# Varying a minibinder against an archaeal DUF2203 protein

The binder covered a mostly helical surface of an archaeal DUF2203 family protein, where nonpolar side chains lay among charged ones, and reached onto neighbouring strands and loops. All structures and binding effects here were computed, not measured, and may be mistaken.

Target: MSSEEGRILSTSFGSSNQGENHLFTPQEATRMLPDVREKMKALIEKKKLLDAQKDEVERYNLIGLRTDGSIEKAKRLDFLAEDMMKTIRELEDLGLTVRDIDFGLVDFPAERYGEKVFLCWRYGEEEVGYWHRPEEGFGGRRALKNQLVSPYLVS

Starting three-helix binder: SFEERLVARRLERLERLEGSPSYSIFQRFYADLIGDDPRFRGVREGLLAAADRAAEAQIAKEVEEGRR

Backbone model:
């Protein structure tokens, strides 16, 4: 047992390269969307359930039943948190980064004209159709199809 | 107390996730679980500030990696 094993998702040093340095093409990223979409849907739904359980606890506190409610609350919330973290780590194992659960935002590492960038996808979009530089984020993302000379980001 | 031990265990779990590109999301999760409990307001505020720093550090790392 060690925190090192939990952080790497495997039981050995040699597994730290999984998902590292893989660069996606827009077509490859879009092909992954059935799985990515399903996982993001689950995250969003579990976040709503977590929020609802927090509201239940607030009502419980108002009626003064703190001790029993606190234990049961802790178990339910910890179970949800652990399950959500497992899903995020599964997405990281695919080589992706979850940027925001409520907004449904996921980045795929990619390369554009030799520069490392991210393909950007938001839950609900039919395809991976945007990109941005690391420092630009969602707010600075650009459409792949709007470029006059628009080769694939990975050449 | 029970609540103090609970928060301590949650922070220990969080530490094991350090290094994840999504670490700031995990930090915000645990801040959310604490909520507005006045006994732990300082812990919550510290986690949110640390999450902002972790998010900035992750972007800086990604920028540096992109310059190669």
């Amino acid at each position: 047992m060690s925190s090192e094993e939990g952080r790497i998702l495997s039981t050995s040093f040699g597994s730290s390269n999984q998902g590292e340095n893989h660069l996606f093409t827009p077509q490859e990223a879009t092909r992954m969307l059935p799985d990515v979409r399903e996982k993001m849907k689950a995250l969003i739904e579990k976040k709503k359930l977590l929020d609802a359980q927090k509201d239940e606890v607030e009502r419980y506190n108002l009626i003064g039943l703190r001790t029993d409610g606190s234990i049961e609350k802790a178990k339910r919330l910890d179970f949800l948190a652990e399950d959500m973290m497992k899903t995020i780590r599964e997405l990281e194992d695919l080589g992706l980064t979850v940027r925001d659960i409520d907004f449904g935002l996921v980045d795929f590492p990619a390369e554009r004209y030799g520069e490392k960038v991210f393909l950007c996808w938001r839950y609900g979009e039919e395809e991976v159709g945007y990109w941005h530089r690391p420092e630009e984020g969602f707010g600075g993302r650009r459409a792949l199809k709007n470029q006059l000379v628009s080769p694939y980001l990975v050449s | 107390s029970f609540e103090e031990r609970l928060v301590a265990r949650r922070l220990e779990r969080l530490e094991r996730l350090e290094g994840s590109p999504s670490y700031s999301i995990f930090q915000r999760f645990y801040a959310d679980l604490i909520g507005d409990d006045p006994r732990f307001r300082g812990v919550r505020e510290g986690l949110l500030a640390a999450a902002d720093r972790a998010a900035e550090a992750q972007i800086a790392k990604e920028v540096e990696e992109g310059r190669r």

Every substitution was in the binder, and each variant was compared with the baseline, the best design up to that point.

## Helix 1 and the adjoining surface

The variant with arginine 13 to lysine, leucine 17 to methionine and glycine 19 to aspartate was predicted to bind better. On helix 1, Lys13 kept a salt bridge to target Glu82 but lost the one to Asp78, while Met17 packed against target Met85 and Arg89 as leucine had. In the following loop, Asp19 added a salt bridge to target Arg89, a plausible source of the gain. This became the baseline.

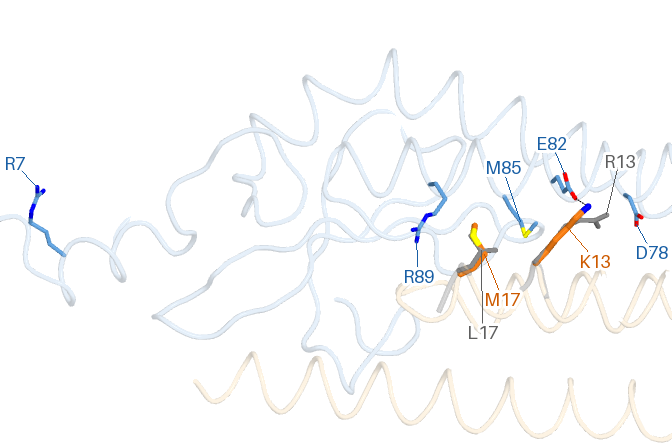
Leucine 17 to methionine and arginine 13 to lysine near target Asp78, Glu82, Met85 and Arg89, with old side chains gray, new ones orange and target residues blue. Here and below, any dashes link polar atoms that lie close in one sampled model; some don't hold up in repeat predictions, and the text doesn't count them.

Once arginine 5 to glutamate, arginine 16 to glutamate, leucine 33 to methionine and aspartate 36 to asparagine were introduced, the modelled binding tightened. On helix 2, Leu33 had packed only on target Leu77, whereas flexible Met33 also reached Leu50, Asp78 and Ala81. Asn36 kept a backbone hydrogen bond to target Glu58 without aspartate's repelling charge. Glu16 gained a backbone hydrogen bond to target Arg89, and Glu5 made no steady contact. All four were carried forward.

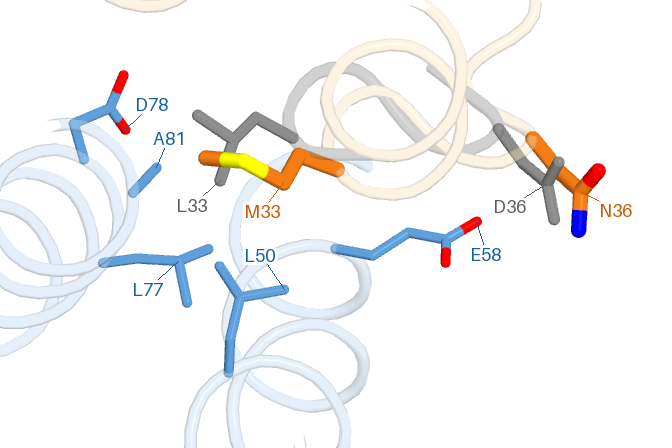
Leucine 33 to methionine and aspartate 36 to asparagine, with target Leu50, Glu58, Leu77, Asp78 and Ala81.

Arginine 9 to glutamine, serine 20 to arginine and phenylalanine 26 to tyrosine brought a steep decline in predicted binding. Gln9 lost the salt bridge to target Glu82. Arg20 replaced a hydrogen bond to target Glu92 with salt bridges to Glu92 and Asp93, but brought positive charge beside Arg89. Tyr26 kept its packing and hydrogen-bonded to target Glu92, so new polar contacts were evidently not enough.

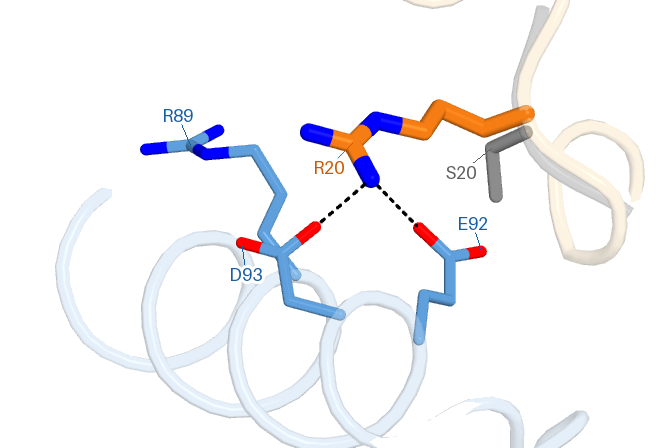
Serine 20 to arginine, with target Arg89, Glu92 and Asp93.

## The loops and helix 3

Aspartate 19 to asparagine, arginine 39 to isoleucine and glutamate 62 to proline made a far weaker predicted binder. Neutral Asn19 lost the bridge to target Arg89, and Ile39 lost a hydrogen bond to the target's Asn61 backbone. Glu62 had paired with target Arg99 and packed on Phe118 and Pro134; proline did neither and may have distorted helix 3. The binder shifted position.

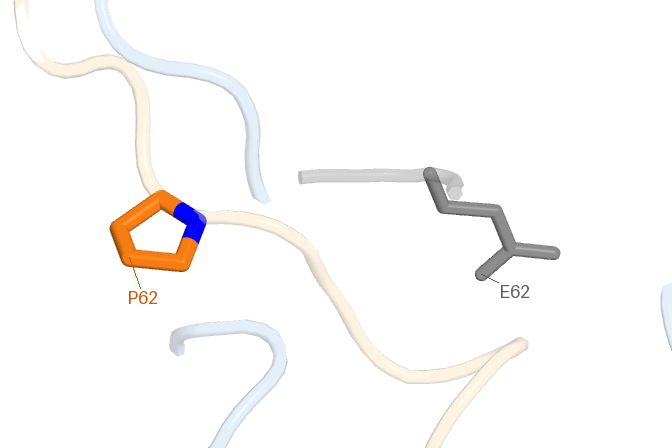
Glutamate 62 to proline, with the old binder overlaid on the new pose and no target residue near enough to draw.

With methionine 17 to phenylalanine and glutamate 65 to aspartate, computed binding held about steady. Phe17 retained packing on target Met85 but not Arg89, and the shorter Asp65 on helix 3 gave up a salt bridge to target Lys116. Those losses seemed tolerable, but the baseline stayed.

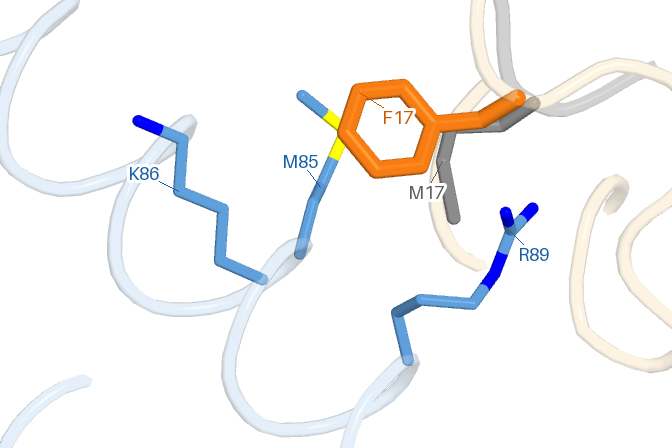
Methionine 17 to phenylalanine, with target Met85, Lys86 and Arg89.

Lysine 13 to glutamate, serine 22 to glutamine, aspartate 32 to glutamate and aspartate 37 to asparagine gave a large loss in predicted affinity. Glu13 left target Glu82 for Met85, possibly repelled. Gln22 hydrogen-bonded to the target backbone at Arg99 instead of Val98. Glu32 and Asn37 lost their packing on target Lys54 and Leu62 respectively, and the pose moved.

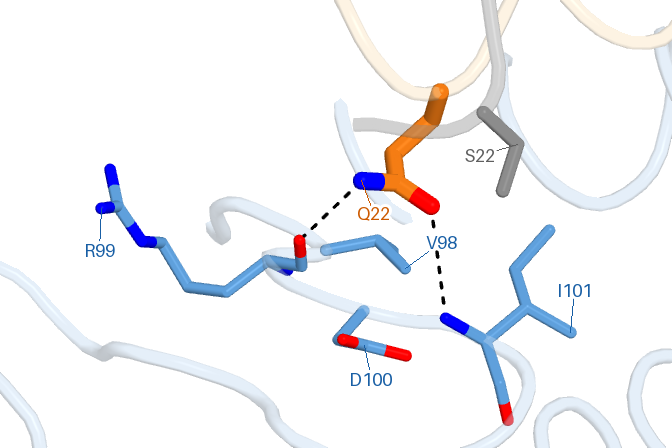
Serine 22 to glutamine beside target Val98, Arg99, Asp100 and Ile101, with the old binder overlaid on the new pose.

The variant with arginine 9 to lysine, arginine 39 to glycine and glutamate 62 to tyrosine was predicted to bind worse. Tyr62 packed broadly around target Phe118 and Pro134 and hydrogen-bonded to the backbone of Ala110 and Val117. This apparently did not offset losing the links from binder positions 9, 39 and 62 to target Glu82, Asn61 and Arg99 respectively.

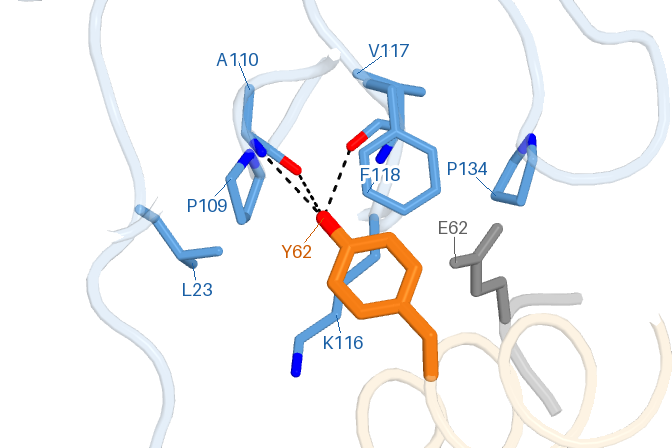
Glutamate 62 to tyrosine, among target residues including Ala110, Val117, Phe118 and Pro134.

## Along helix 1 and its neighbours

Once arginine 10 to threonine and serine 20 to aspartate were introduced, predicted binding became far weaker, and no reliable placement emerged. Arg10 had packed on and paired with target Asp78, which short, neutral threonine could hardly reproduce. Asp20 would also put negative charge where serine had hydrogen-bonded to target Glu92. Either could have been responsible.

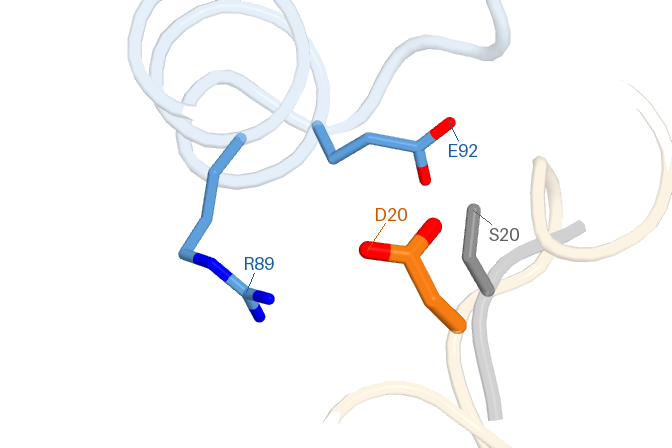
Serine 20 to aspartate, with target Arg89 and Glu92.

Phenylalanine 2 to leucine, glutamate 3 to serine, glutamate 16 to tyrosine and methionine 17 to arginine caused a sharp decline in modelled binding. Leu2 touched target Lys75 instead of Arg66, Ile71 and Ala74, while Ser3 lost the salt bridge to Arg66. Tyr16 lost its hydrogen bond to target Arg89. Arg17 paired with target Glu92 but traded methionine's packing for a like charge near Arg89, whose bridge to binder Asp19 disappeared.

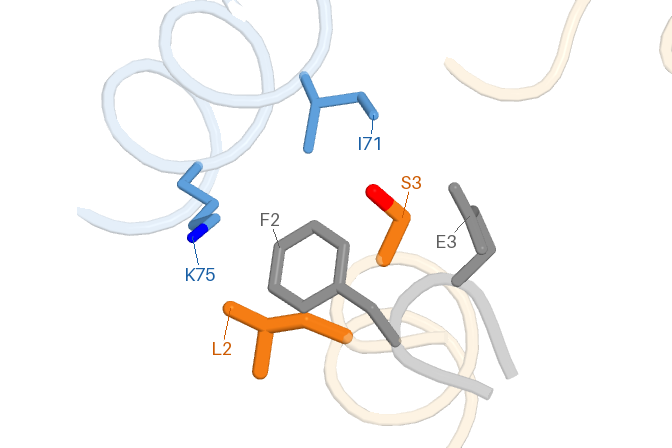
Phenylalanine 2 to leucine and glutamate 3 to serine near target Ile71 and Lys75, with the old binder overlaid on the new pose.

Phenylalanine 2 to glutamine, isoleucine 25 to tyrosine and glutamine 58 to glutamate yielded a weaker predicted binder. Gln2 held only target Ile71, and binder position 58 remained marginal. On helix 2, Ile25 had rested on target Val98, Arg99 and Ile101; Tyr25 instead met Leu9 and Lys47 in a shifted pose, suggesting that the ring fitted the original site poorly.

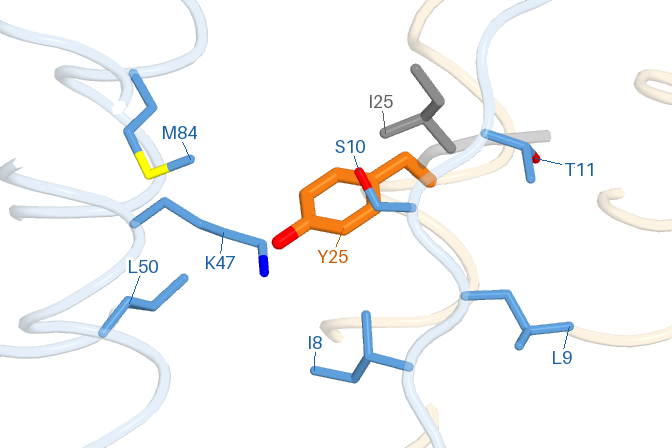
Isoleucine 25 to tyrosine, among target residues including Leu9, Lys47, Leu50 and Met84.

With leucine 6 to isoleucine, lysine 13 to methionine, aspartate 37 to glycine and arginine 39 to glutamine, computed binding deteriorated. Ile6 still only grazed the target, and Met13 still packed on target Glu82. Gly37 and Gln39 lost their contacts with target Leu62 and Asn61. Loosening this loop may have outweighed removing Arg39's positive charge near target Arg66.

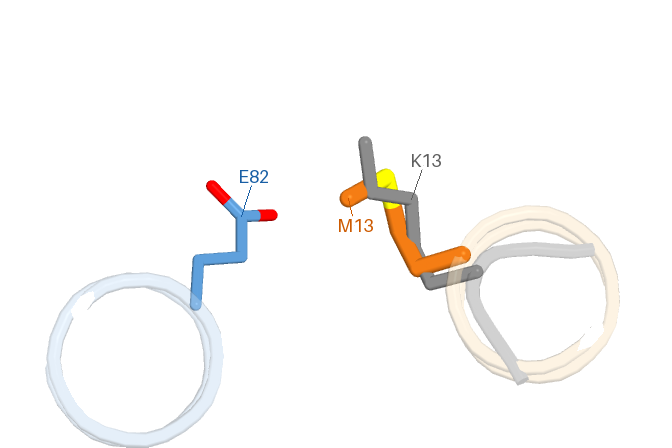
Lysine 13 to methionine, with target Glu82.

Glutamate 3 to histidine, aspartate 19 to tyrosine, phenylalanine 26 to methionine and glutamate 65 to arginine gave a large predicted affinity loss. His3 replaced the salt bridge to target Arg66 with hydrogen bonds to Asn61 and Arg66. Tyr19 lost target Arg89, and Arg65 faced target Lys116 with a like charge. Met26 packed on target Met85 but no longer Ile88. The lost charge pairs offered a likely explanation.

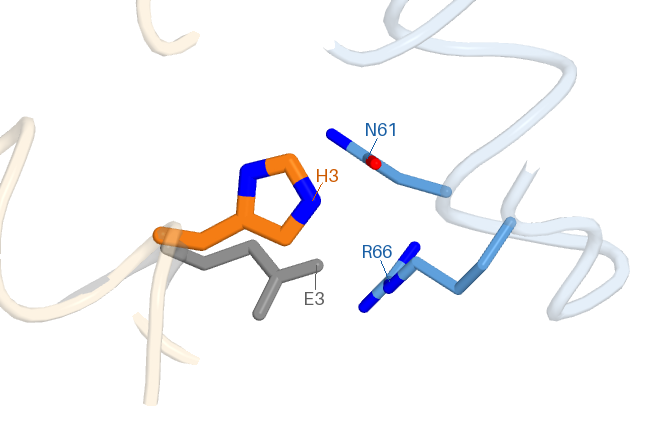
Glutamate 3 to histidine, with target Asn61 and Arg66.

## The face of helix 2 and its surroundings

The variant with glutamate 3 to leucine, methionine 17 to phenylalanine and tyrosine 30 to valine was predicted to bind much worse. Leu3 lost the bridge to target Arg66, and small Val30 scarcely reached the target's Ala81 and Met85 patch that tyrosine had covered. Phe17 kept methionine's contacts and had been tolerated earlier, pointing toward the other two substitutions.

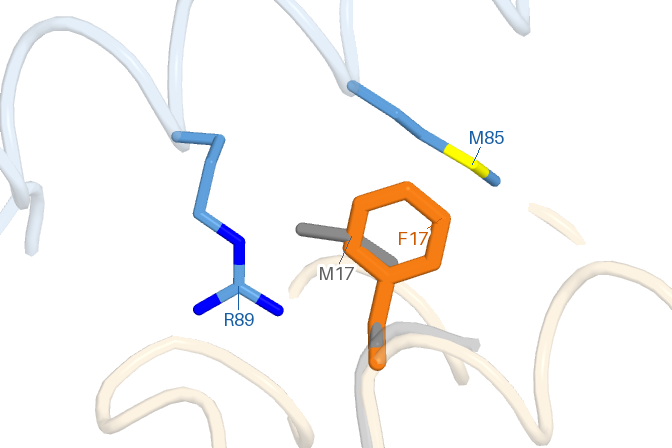
Methionine 17 to phenylalanine, with target Met85 and Arg89.

Once serine 22 to alanine and phenylalanine 26 to methionine were introduced, the modelled binding tightened. Ala22 surrendered the hydrogen bond to the target's Val98 backbone, while Met26 kept phenylalanine's packing on target Met85 and Ile88. Binder Phe29 gained target Met84, Met85 and Ile101, perhaps because slimmer neighbours let it settle. Met26 had also appeared in a much weaker predicted binder, so its own contribution was uncertain. Both were carried forward.

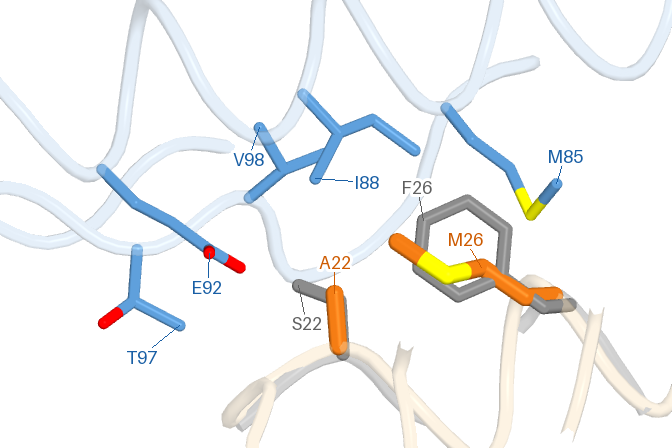
Serine 22 to alanine and phenylalanine 26 to methionine, with target Met85, Ile88, Glu92, Thr97 and Val98.

Isoleucine 25 to alanine, phenylalanine 29 to lysine and glutamate 65 to glutamine produced a steep decline in predicted binding, with no dependable pose. Alanine presumably left a gap over target Val98 and Ile101, and lysine would put charge into the nonpolar pocket of target Leu50, Ala81, Met84, Met85 and Ile101. Gln65 could not form the salt bridge to target Lys116.

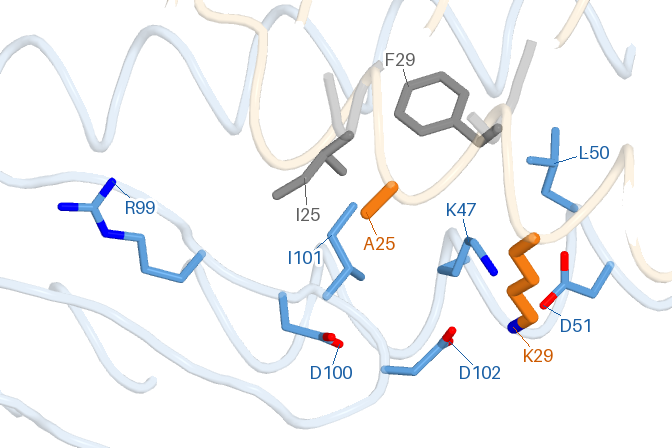
Phenylalanine 29 to lysine and isoleucine 25 to alanine, overlaid on the earlier pose near target residues including Lys47, Leu50, Arg99 and Ile101.

Proline 21 to arginine, isoleucine 25 to glycine and tyrosine 30 to isoleucine made a far weaker predicted binder, again without a trustworthy placement. The replaced residues had packed on target Thr97, the Val98 region, and Ala81 and Met85 respectively. Glycine probably both removed packing and destabilized helix 2.

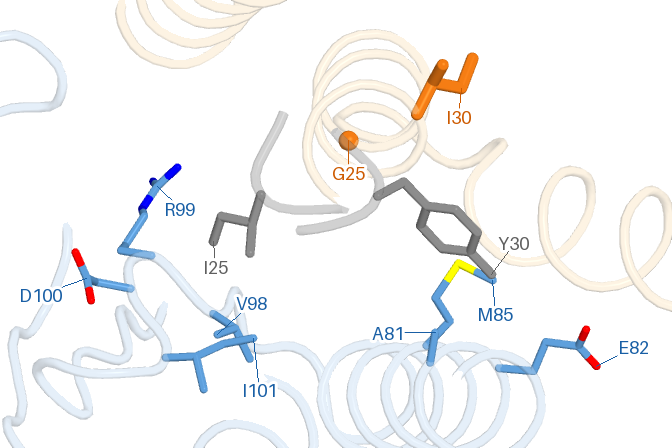
Tyrosine 30 to isoleucine and isoleucine 25 to glycine, overlaid on the earlier pose near target residues including Ala81, Met85, Val98 and Ile101.

With methionine 17 to glutamate, aspartate 19 to glutamate and phenylalanine 29 to isoleucine, computed binding deteriorated. Glu17 kept its packing and took over the bridge to target Arg89, which Glu19 lost. Ile29 only brushed the pocket that phenylalanine had filled, suggesting that size mattered there as well as hydrophobicity.

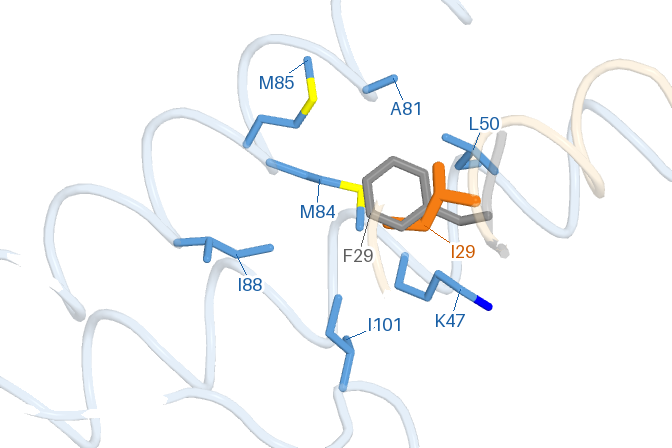
Phenylalanine 29 to isoleucine, among target residues including Leu50, Ala81, Met84, Met85 and Ile101.

## The whole interface

The best design was the baseline that acquired Ala22 and Met26. It was predicted to bind far better than the start, with a confidently modelled interface.

Final binder: SFEEELVARRLEKLEEMEDSPAYSIMQRFYADMIGNDPRFRGVREGLLAAADRAAEAQIAKEVEEGRR

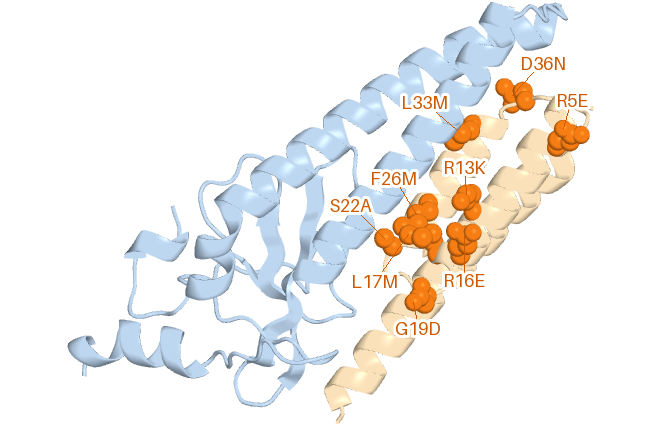
The final complex, with the target pale blue, the binder pale orange and side chains that differ from the start as orange spheres.

Substitutions came in groups, so individual preferences remained inferences. The predictions favored a hydrophobic face on binder helix 2: branched Ile25 against the target's Val98 region, large aromatics at 29 and 30 near target Ala81 and Met85, and flexible methionines at 26 and 33. Binder Phe2 and Met17 added packing along helix 1.

Around that core, they favored complementary charges: binder Arg9 and Arg10 opposite target Glu82 and Asp78, and binder Glu3, Asp19 and Glu62 opposite target Arg66, Arg89 and Arg99. Small residues suited binder positions 20 and 22, and Arg39 seemed worth keeping. The predictions disfavored shrinking or charging the core, placing new positive charge beside target Arg89, and putting proline or glycine at helical contact positions.